Antibody variants against prepilin peptidase dependent protein B

The target was prepilin peptidase dependent protein B from Alteromonadaceae: MACALSGLLISIVASYAAKSHVALSSLQHATSLEEDMRALKSTISQQLGRAGFIEEANILSPFIALSSGHSPASNVALGERSTEPSNSCITFAYDKNKDGAISQSQGELFGFRLNNKAIEYRVNGNTCEQGGWFDLTDPETLSVTQFSANRIHKGSWGSAYEIKISLQSIIDTEVQSHESFIVEVPNDG

The starting Fv, with heavy and light chains each numbered sequentially, was: VH: EVQLVQSGAEVKKPGSSVKVSCKASGGIDENTFISWVRQAPGQGLEWMGGILPIMDRANYAQKFQGRVTITADESTSTAYMELSSLRSEDTAVYYCARLSLRPDEGISWGQGTLVTVSS VL: NFMLTQPHSVSESPGKTVTISCTRSSGSIGNRDIYWYQQRPGSAPTTVIYRNSNRPSGVPDRFSGSIDSSSNSASLTISGLKTEDEADYYCQSLRFSSTPNVFGGGTKLTVL

The predicted pose of the binder on its target:
């Protein structure tokens, strides 16, 4: 009688401890994934929102102005790597060092792309098809199941882009996040 | 090339904290990854953590989670590493390392800061 | 989590070629970029290879890096060995957005 009751109690305590550990682990993965989503939204909004900025006191770069002669060309382009969905690569440029010019050698040709379940970033002007991009997400722990950019407005005040991001934890595949947000680009003509 | 200059050597008592600075002559901006690495006497390199300001977050090795804080101040081009609850096994040379997201630049290293933890 | 394993020491004569391996314990070696550092006694490390196979400015072309997915390893190859190449060498698996950013245990290169 006493041995059987002790065995049952031990089993109940072990089951409760195991369930509590699983629930805590799932919460930790969900918190981590939402922090990644927040960081991606903030980063893309800040960087893309700067597209087309040139320090006006130092505008002496005729190469940036040559494409149209009297109006700035758009510094935002949509594309994709050939193995990825349409509009999963967005490239842009801005005068980060404020010298009045946008320069490849100064690392001012920026972009975000989907590649192999990761969001990648570049500063060196490589195309959506070329290598040399840096992963901003870790595809060993986090799967990017959607990244897309669409221009939803273009006018005299600039442009606006709708960004969609879907993330899934590789460690806990039931943990996902989906976001859609708008980035205003006032310097995109 | 980028020069990284760290703060001077420190002697600390167990249970205290240390804050090491690392000033980068090439600057620290949102596209700069700053990493902190330590080396105990006669031991190899051990990654402690790093900060990538474009993502507005720091990442820490699990061993140091809860004891280490890494920050960067872009306006002064200075990164900081603070390690709390010091123990004798934290005696090491602490290095900062800087990587720009440009693929052509490699990683620049600071000169190292000796932290000695003794009673 | 994974580890990077390097031989503890290697030695070779001047003028010869040495290869230092860096083997990843779990997951693919190609999932992250591999960096190689040289460290002389009493000095800070310096970078000899970045992003698998690229040399920083000032690093001689006799230093080369490669990836071998079949053995799940990275390699640092130093040809035309010079006595000045005697140092400790570390590999690192690095990704900006994640942890851990693992170092190998280090390899002491002796040039006899």

All structures and effects on binding came from a model's prediction and scoring of the interface, not from measurement.

The first variant, heavy Glu30Ile/Leu101Glu with light Arg32Gly, was predicted to be severely damaging. In the starting template, heavy Glu30 in CDR-H1 paired with target Arg50 and Lys96, heavy Leu101 in CDR-H3 lay against target Tyr121 and Phe134, and light Arg32 in CDR-L1 paired with target Asp138 and Glu140. Removing salt bridges while putting a charge beside aromatic rings was plausibly costly, but the antibody could not be placed reliably.

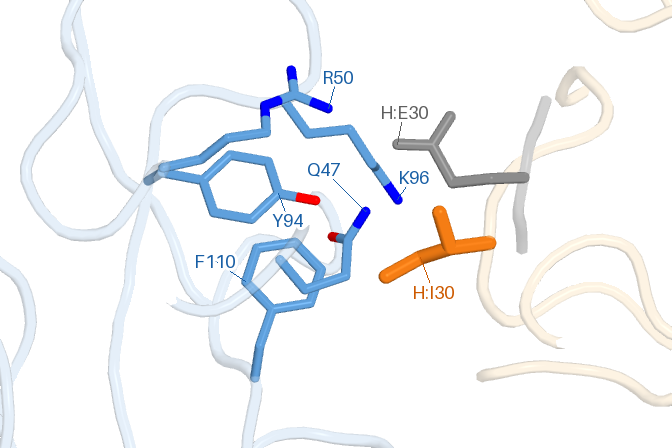
Heavy Glu30Ile is shown with the old side chain gray, the new one orange, and target residues including Gln47, Arg50 and Lys96 blue. Only one of the repeated predictions is pictured each time, with dashes for its possible hydrogen bonds; a bond that most other predictions lack is treated as absent in the text.

Heavy Leu52Phe/Leu101Asp was far inferior by the score. Heavy Leu52 in CDR-H2 had only grazed target Leu136. Again no dependable complex emerged, and the recurring acid at heavy 101 suggested that the aromatic patch disfavored a carboxylate, though that swap was never tested alone.

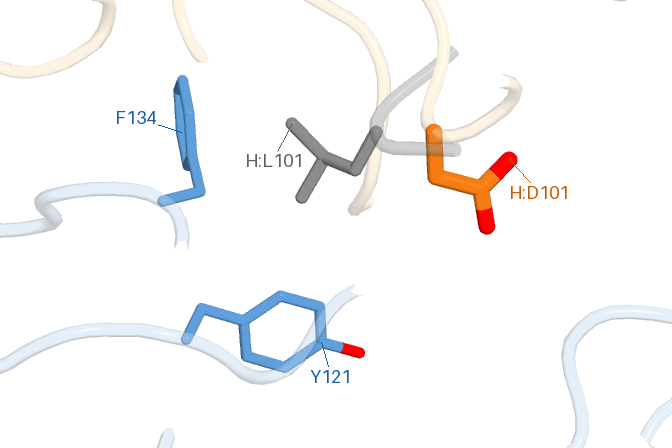
Heavy Leu101Asp is shown beside target Tyr121 and Phe134.

Heavy Leu101Val/Pro103Trp with light Arg32Lys was predicted to be tolerated, leaving the template unchanged. Valine kept contact with target Phe134 but not Tyr121, tryptophan lost the proline's contact with target Asn124, and lysine scarcely reached the target's acids. Keeping heavy 101 hydrophobic and light 32 positive may have sufficed.

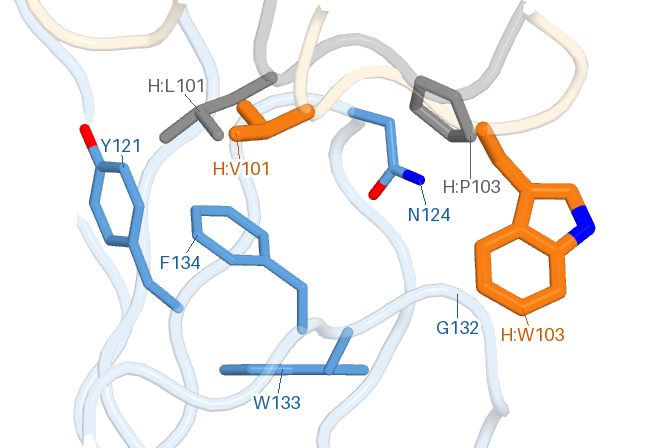
Heavy Leu101Val/Pro103Trp appears with target Tyr121, Asn124 and Phe134.

Light Arg95Glu, in CDR-L3, scored level with the template and was not kept. Salt bridges to target Asp135 and Asp138 gave way to an acid near both. Like charges should repel, so the contacts did not explain this tolerance.

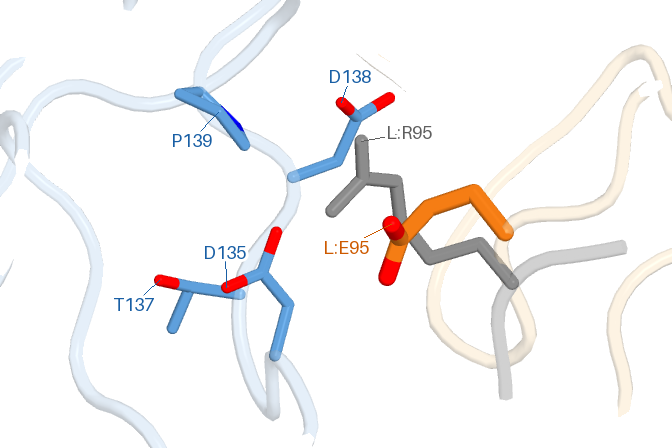
Light Arg95Glu is drawn with target Asp135, Asp138 and Pro139.

Heavy Ile54Leu/Arg57Lys with light Ser98Lys was predicted to be advantageous and became the template. In CDR-H2, leucine preserved the backbone hydrogen bond to target Thr43 and the packing against Thr43, Gln47 and Tyr121, while also reaching Leu136. Heavy Lys57 kept the salt bridge to target Asp36, which light Lys98 in CDR-L3 now joined, giving up a hydrogen bond to target Asp138. Fuller packing may have helped, but no swap could be credited individually.

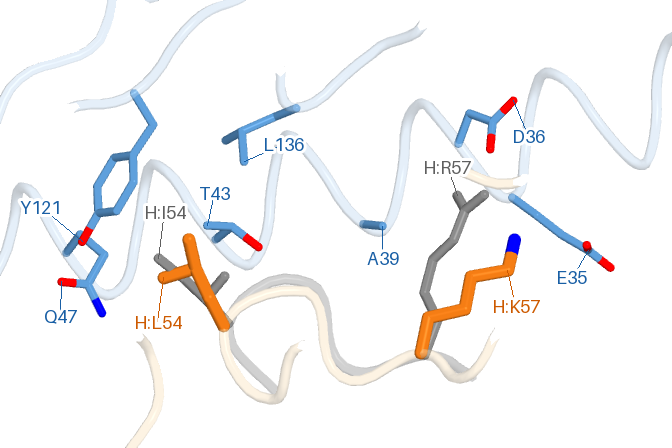
Heavy Ile54Leu/Arg57Lys is shown with target Asp36, Thr43, Tyr121 and Leu136.

Light Ser97Ala made no appreciable difference to the score and was set aside. Alanine still rested against target Asp138 and also met Thr137, suggesting that this CDR-L3 hydroxyl was dispensable in that template.

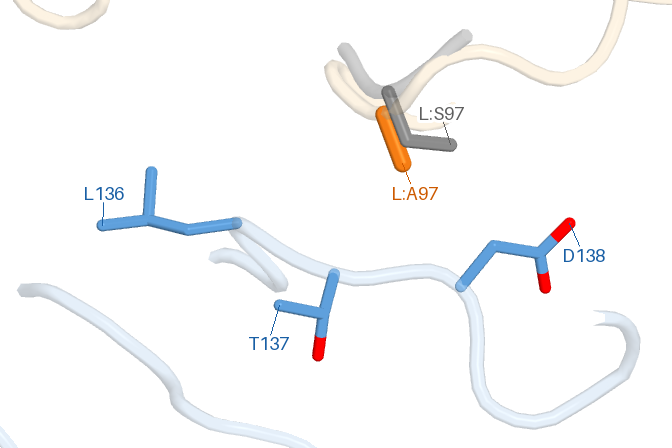
Light Ser97Ala appears beside target Leu136, Thr137 and Asp138.

The neighboring swap, light Phe96Ile, was superior by the score and was carried forward. Both side chains leaned on target Phe134. The smaller, branched one perhaps fitted the ring more comfortably, although the contacts showed no clear cause.

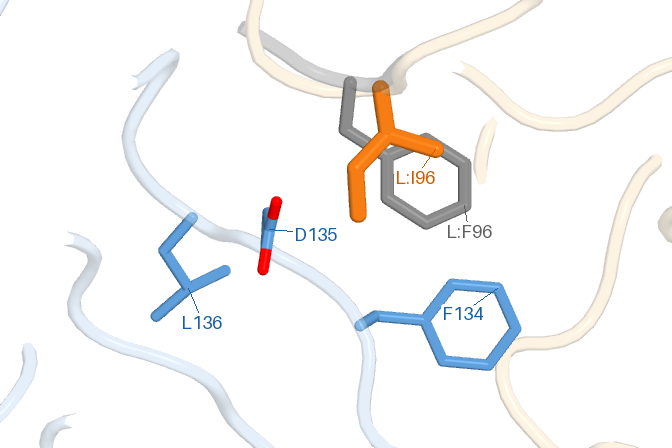
Light Phe96Ile is drawn with target Phe134, Asp135 and Leu136.

Heavy Asn31Met/Arg102Ser with light Arg32Met was predicted to be damaging. Heavy Met31 spread across target Lys96, Phe110 and Tyr121 but lacked the asparagine's hydrogen bond to Tyr121. Heavy Ser102 exchanged a hydrogen bond to target Gln106 for one to Lys96, and light Met32 lost the salt bridges to target Asp138 and Glu140. The added nonpolar contact apparently did not repay the polar losses.

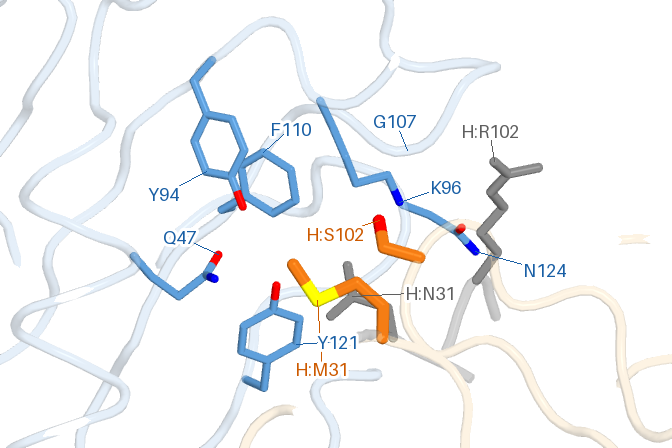
Heavy Asn31Met/Arg102Ser is shown with target Lys96, Gly107, Phe110 and Tyr121.

Light Lys98Ser/Pro100Asn was predicted to be advantageous and gave the next template. Light Lys98 had by now only brushed target Asp138 and Thr141, whereas the restored serine hydrogen-bonded to Asp138. Light Asn100 made no lasting contact, yet light Ser97 gained hydrogen bonds to the target backbone at Asp135 and Thr137, and light Arg95 reached target Glu140. Together the swaps may have seated CDR-L3 better.

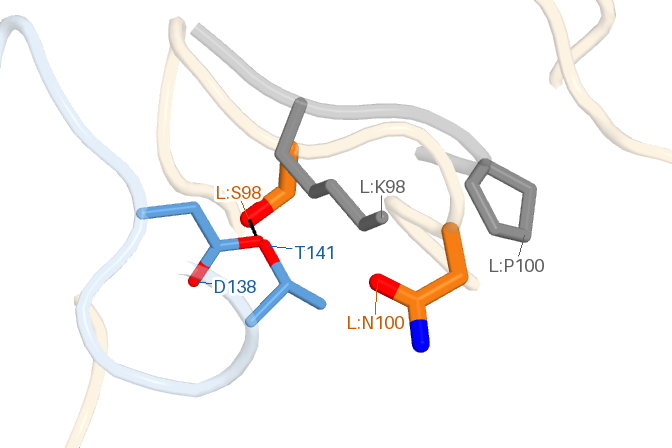
Light Lys98Ser/Pro100Asn appears with target Asp138 and Thr141.

Light Asn31Gln, in CDR-L1, was predicted to be tolerated but was not adopted. The longer amide lost the hydrogen bond to target Glu140, perhaps cheaply because several light-chain arginines also engaged that acid.

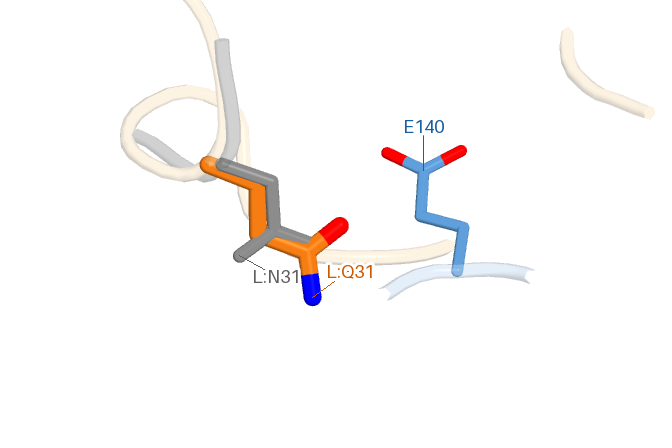
Light Asn31Gln is drawn beside target Glu140.

Heavy Leu101Val/Arg102Lys with light Arg32Asn was inferior by the score. Valine touched target Val123 and Phe134 instead of Tyr121 and Phe134, lysine only skimmed the Val123 that arginine had rested on, and asparagine lost the salt bridge to target Glu140. Since the valine had been tolerated alongside light Lys32, the missing positive charge was a reasonable suspect, though not an isolated one.

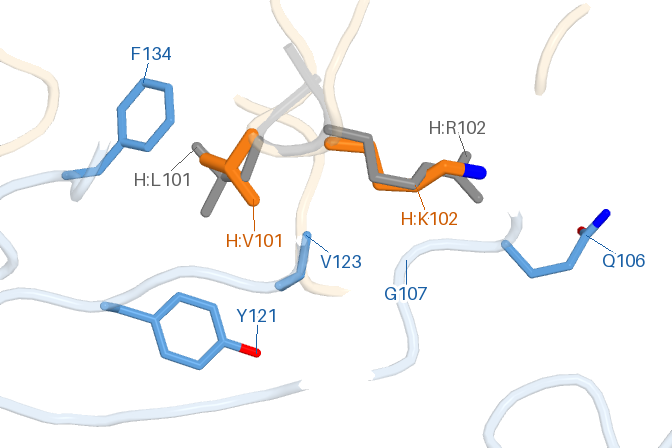
Heavy Leu101Val/Arg102Lys is shown with target Gln106, Tyr121, Val123 and Phe134.

Combining heavy Leu52Asn/Leu101Tyr with light Ile96Val was predicted to be damaging. Tyrosine still met target Tyr121 and Phe134, valine still met Phe134, and heavy 52 stayed marginal. However, heavy Asn31 lost its hold on target Tyr121, and light Arg95 its salt bridge to target Asp135, so the cost may have been indirect.

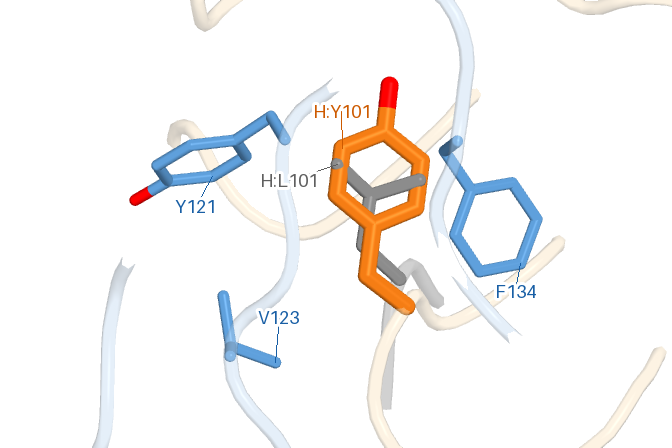
Heavy Leu101Tyr appears with target Tyr121, Val123 and Phe134.

Heavy Leu54Thr/Met55Leu with light Ser97Asn was far inferior by the score. Threonine kept the backbone hydrogen bond to target Thr43 but packed only against Tyr121, and leucine fell short of target Leu40, which methionine had reached. Light Asn97 bonded to the target backbone at Leu136 in place of Asp135, Thr137 and Asp138. Thinner packing on the helix and a looser fit to the loop could both have contributed.

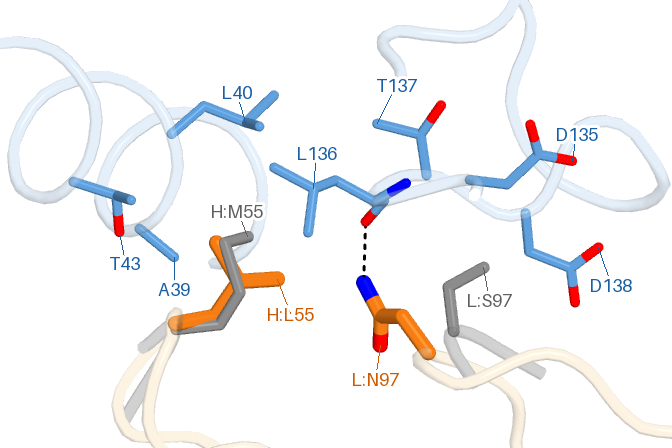
Heavy Met55Leu and light Ser97Asn are drawn with target Leu40, Thr43, Leu136 and Asp138.

Light Arg95Ser left the score essentially unchanged, and the template stood. Serine gave up salt bridges to target Asp135, Asp138 and Glu140, while light Arg32 picked up Asp138. As with the earlier glutamate, the result suggested that light Arg95 mattered less than its contacts implied.

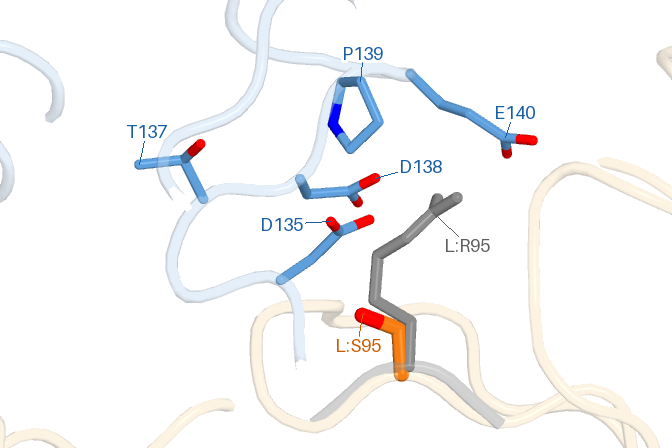
Light Arg95Ser is shown with target Asp135, Asp138 and Glu140.

Heavy Leu54Tyr was predicted to be severely damaging. Of the leucine's contacts, only that with target Tyr121 survived. The antibody shifted, and heavy Glu30 lost its salt bridges to target Arg50 and Lys96. The ring was probably too bulky for the space beside the helix.

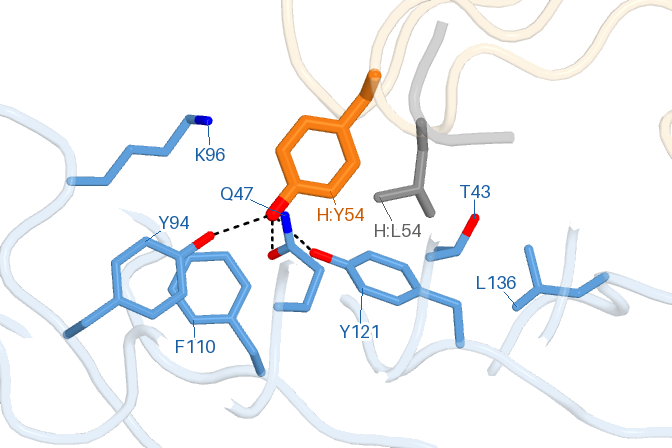
Heavy Leu54Tyr appears with target Thr43, Gln47, Tyr121 and Leu136.

Heavy Lys57Arg with light Asp33Asn was predicted to be tolerated and did not replace the template. Either base at heavy 57 paired with target Asp36, and neither residue at light 33 in CDR-L1 engaged the target consistently.

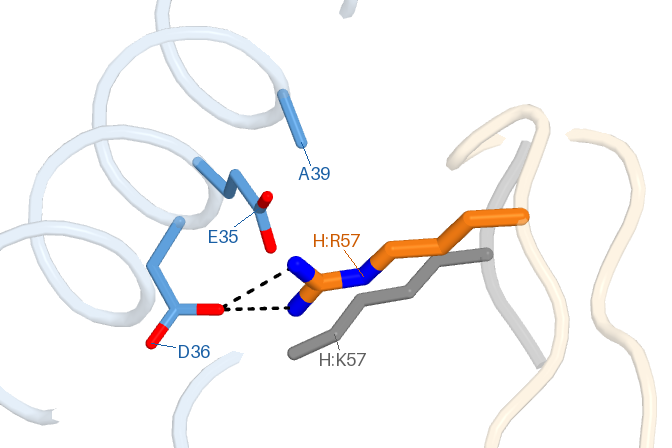
Heavy Lys57Arg is drawn with target Glu35, Asp36 and Ala39.

The best design, far superior to the start by the score and with a confidently modelled interface, carried heavy Ile54Leu/Arg57Lys and light Phe96Ile/Pro100Asn: VH: EVQLVQSGAEVKKPGSSVKVSCKASGGIDENTFISWVRQAPGQGLEWMGGILPLMDKANYAQKFQGRVTITADESTSTAYMELSSLRSEDTAVYYCARLSLRPDEGISWGQGTLVTVSS VL: NFMLTQPHSVSESPGKTVTISCTRSSGSIGNRDIYWYQQRPGSAPTTVIYRNSNRPSGVPDRFSGSIDSSSNSASLTISGLKTEDEADYYCQSLRISSTNNVFGGGTKLTVL

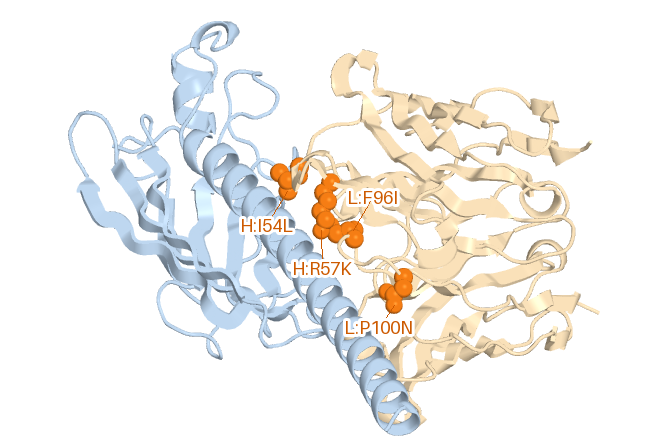
The whole final complex is shown with the target pale blue, the binder pale orange and side chains differing from the start as orange spheres.

Overall, the predictions favored an aliphatic center: heavy Leu54 and Met55 against the target's helix around Thr43 and its nearby Leu136, heavy Leu101 on target Tyr121 and Phe134, and light Ile96 on that same Phe134. Around it they favored complementary polar groups, although the evidence came mostly from combined swaps. These were heavy Glu30 facing target Arg50 and Lys96, heavy Asn31 bonding to target Tyr121, a base at heavy 57 for target Asp36, and another at light 32 for target Glu140. Small residues at light 97 and 98, with asparagine at light 100, suited the target's acidic loop, while light 95 was permissive. The clearest thing to avoid was a bulky ring at heavy 54. Less certainly, the predictions also disfavored an acid at heavy 101, an uncharged light 32, and reduced packing at heavy 54 and 55.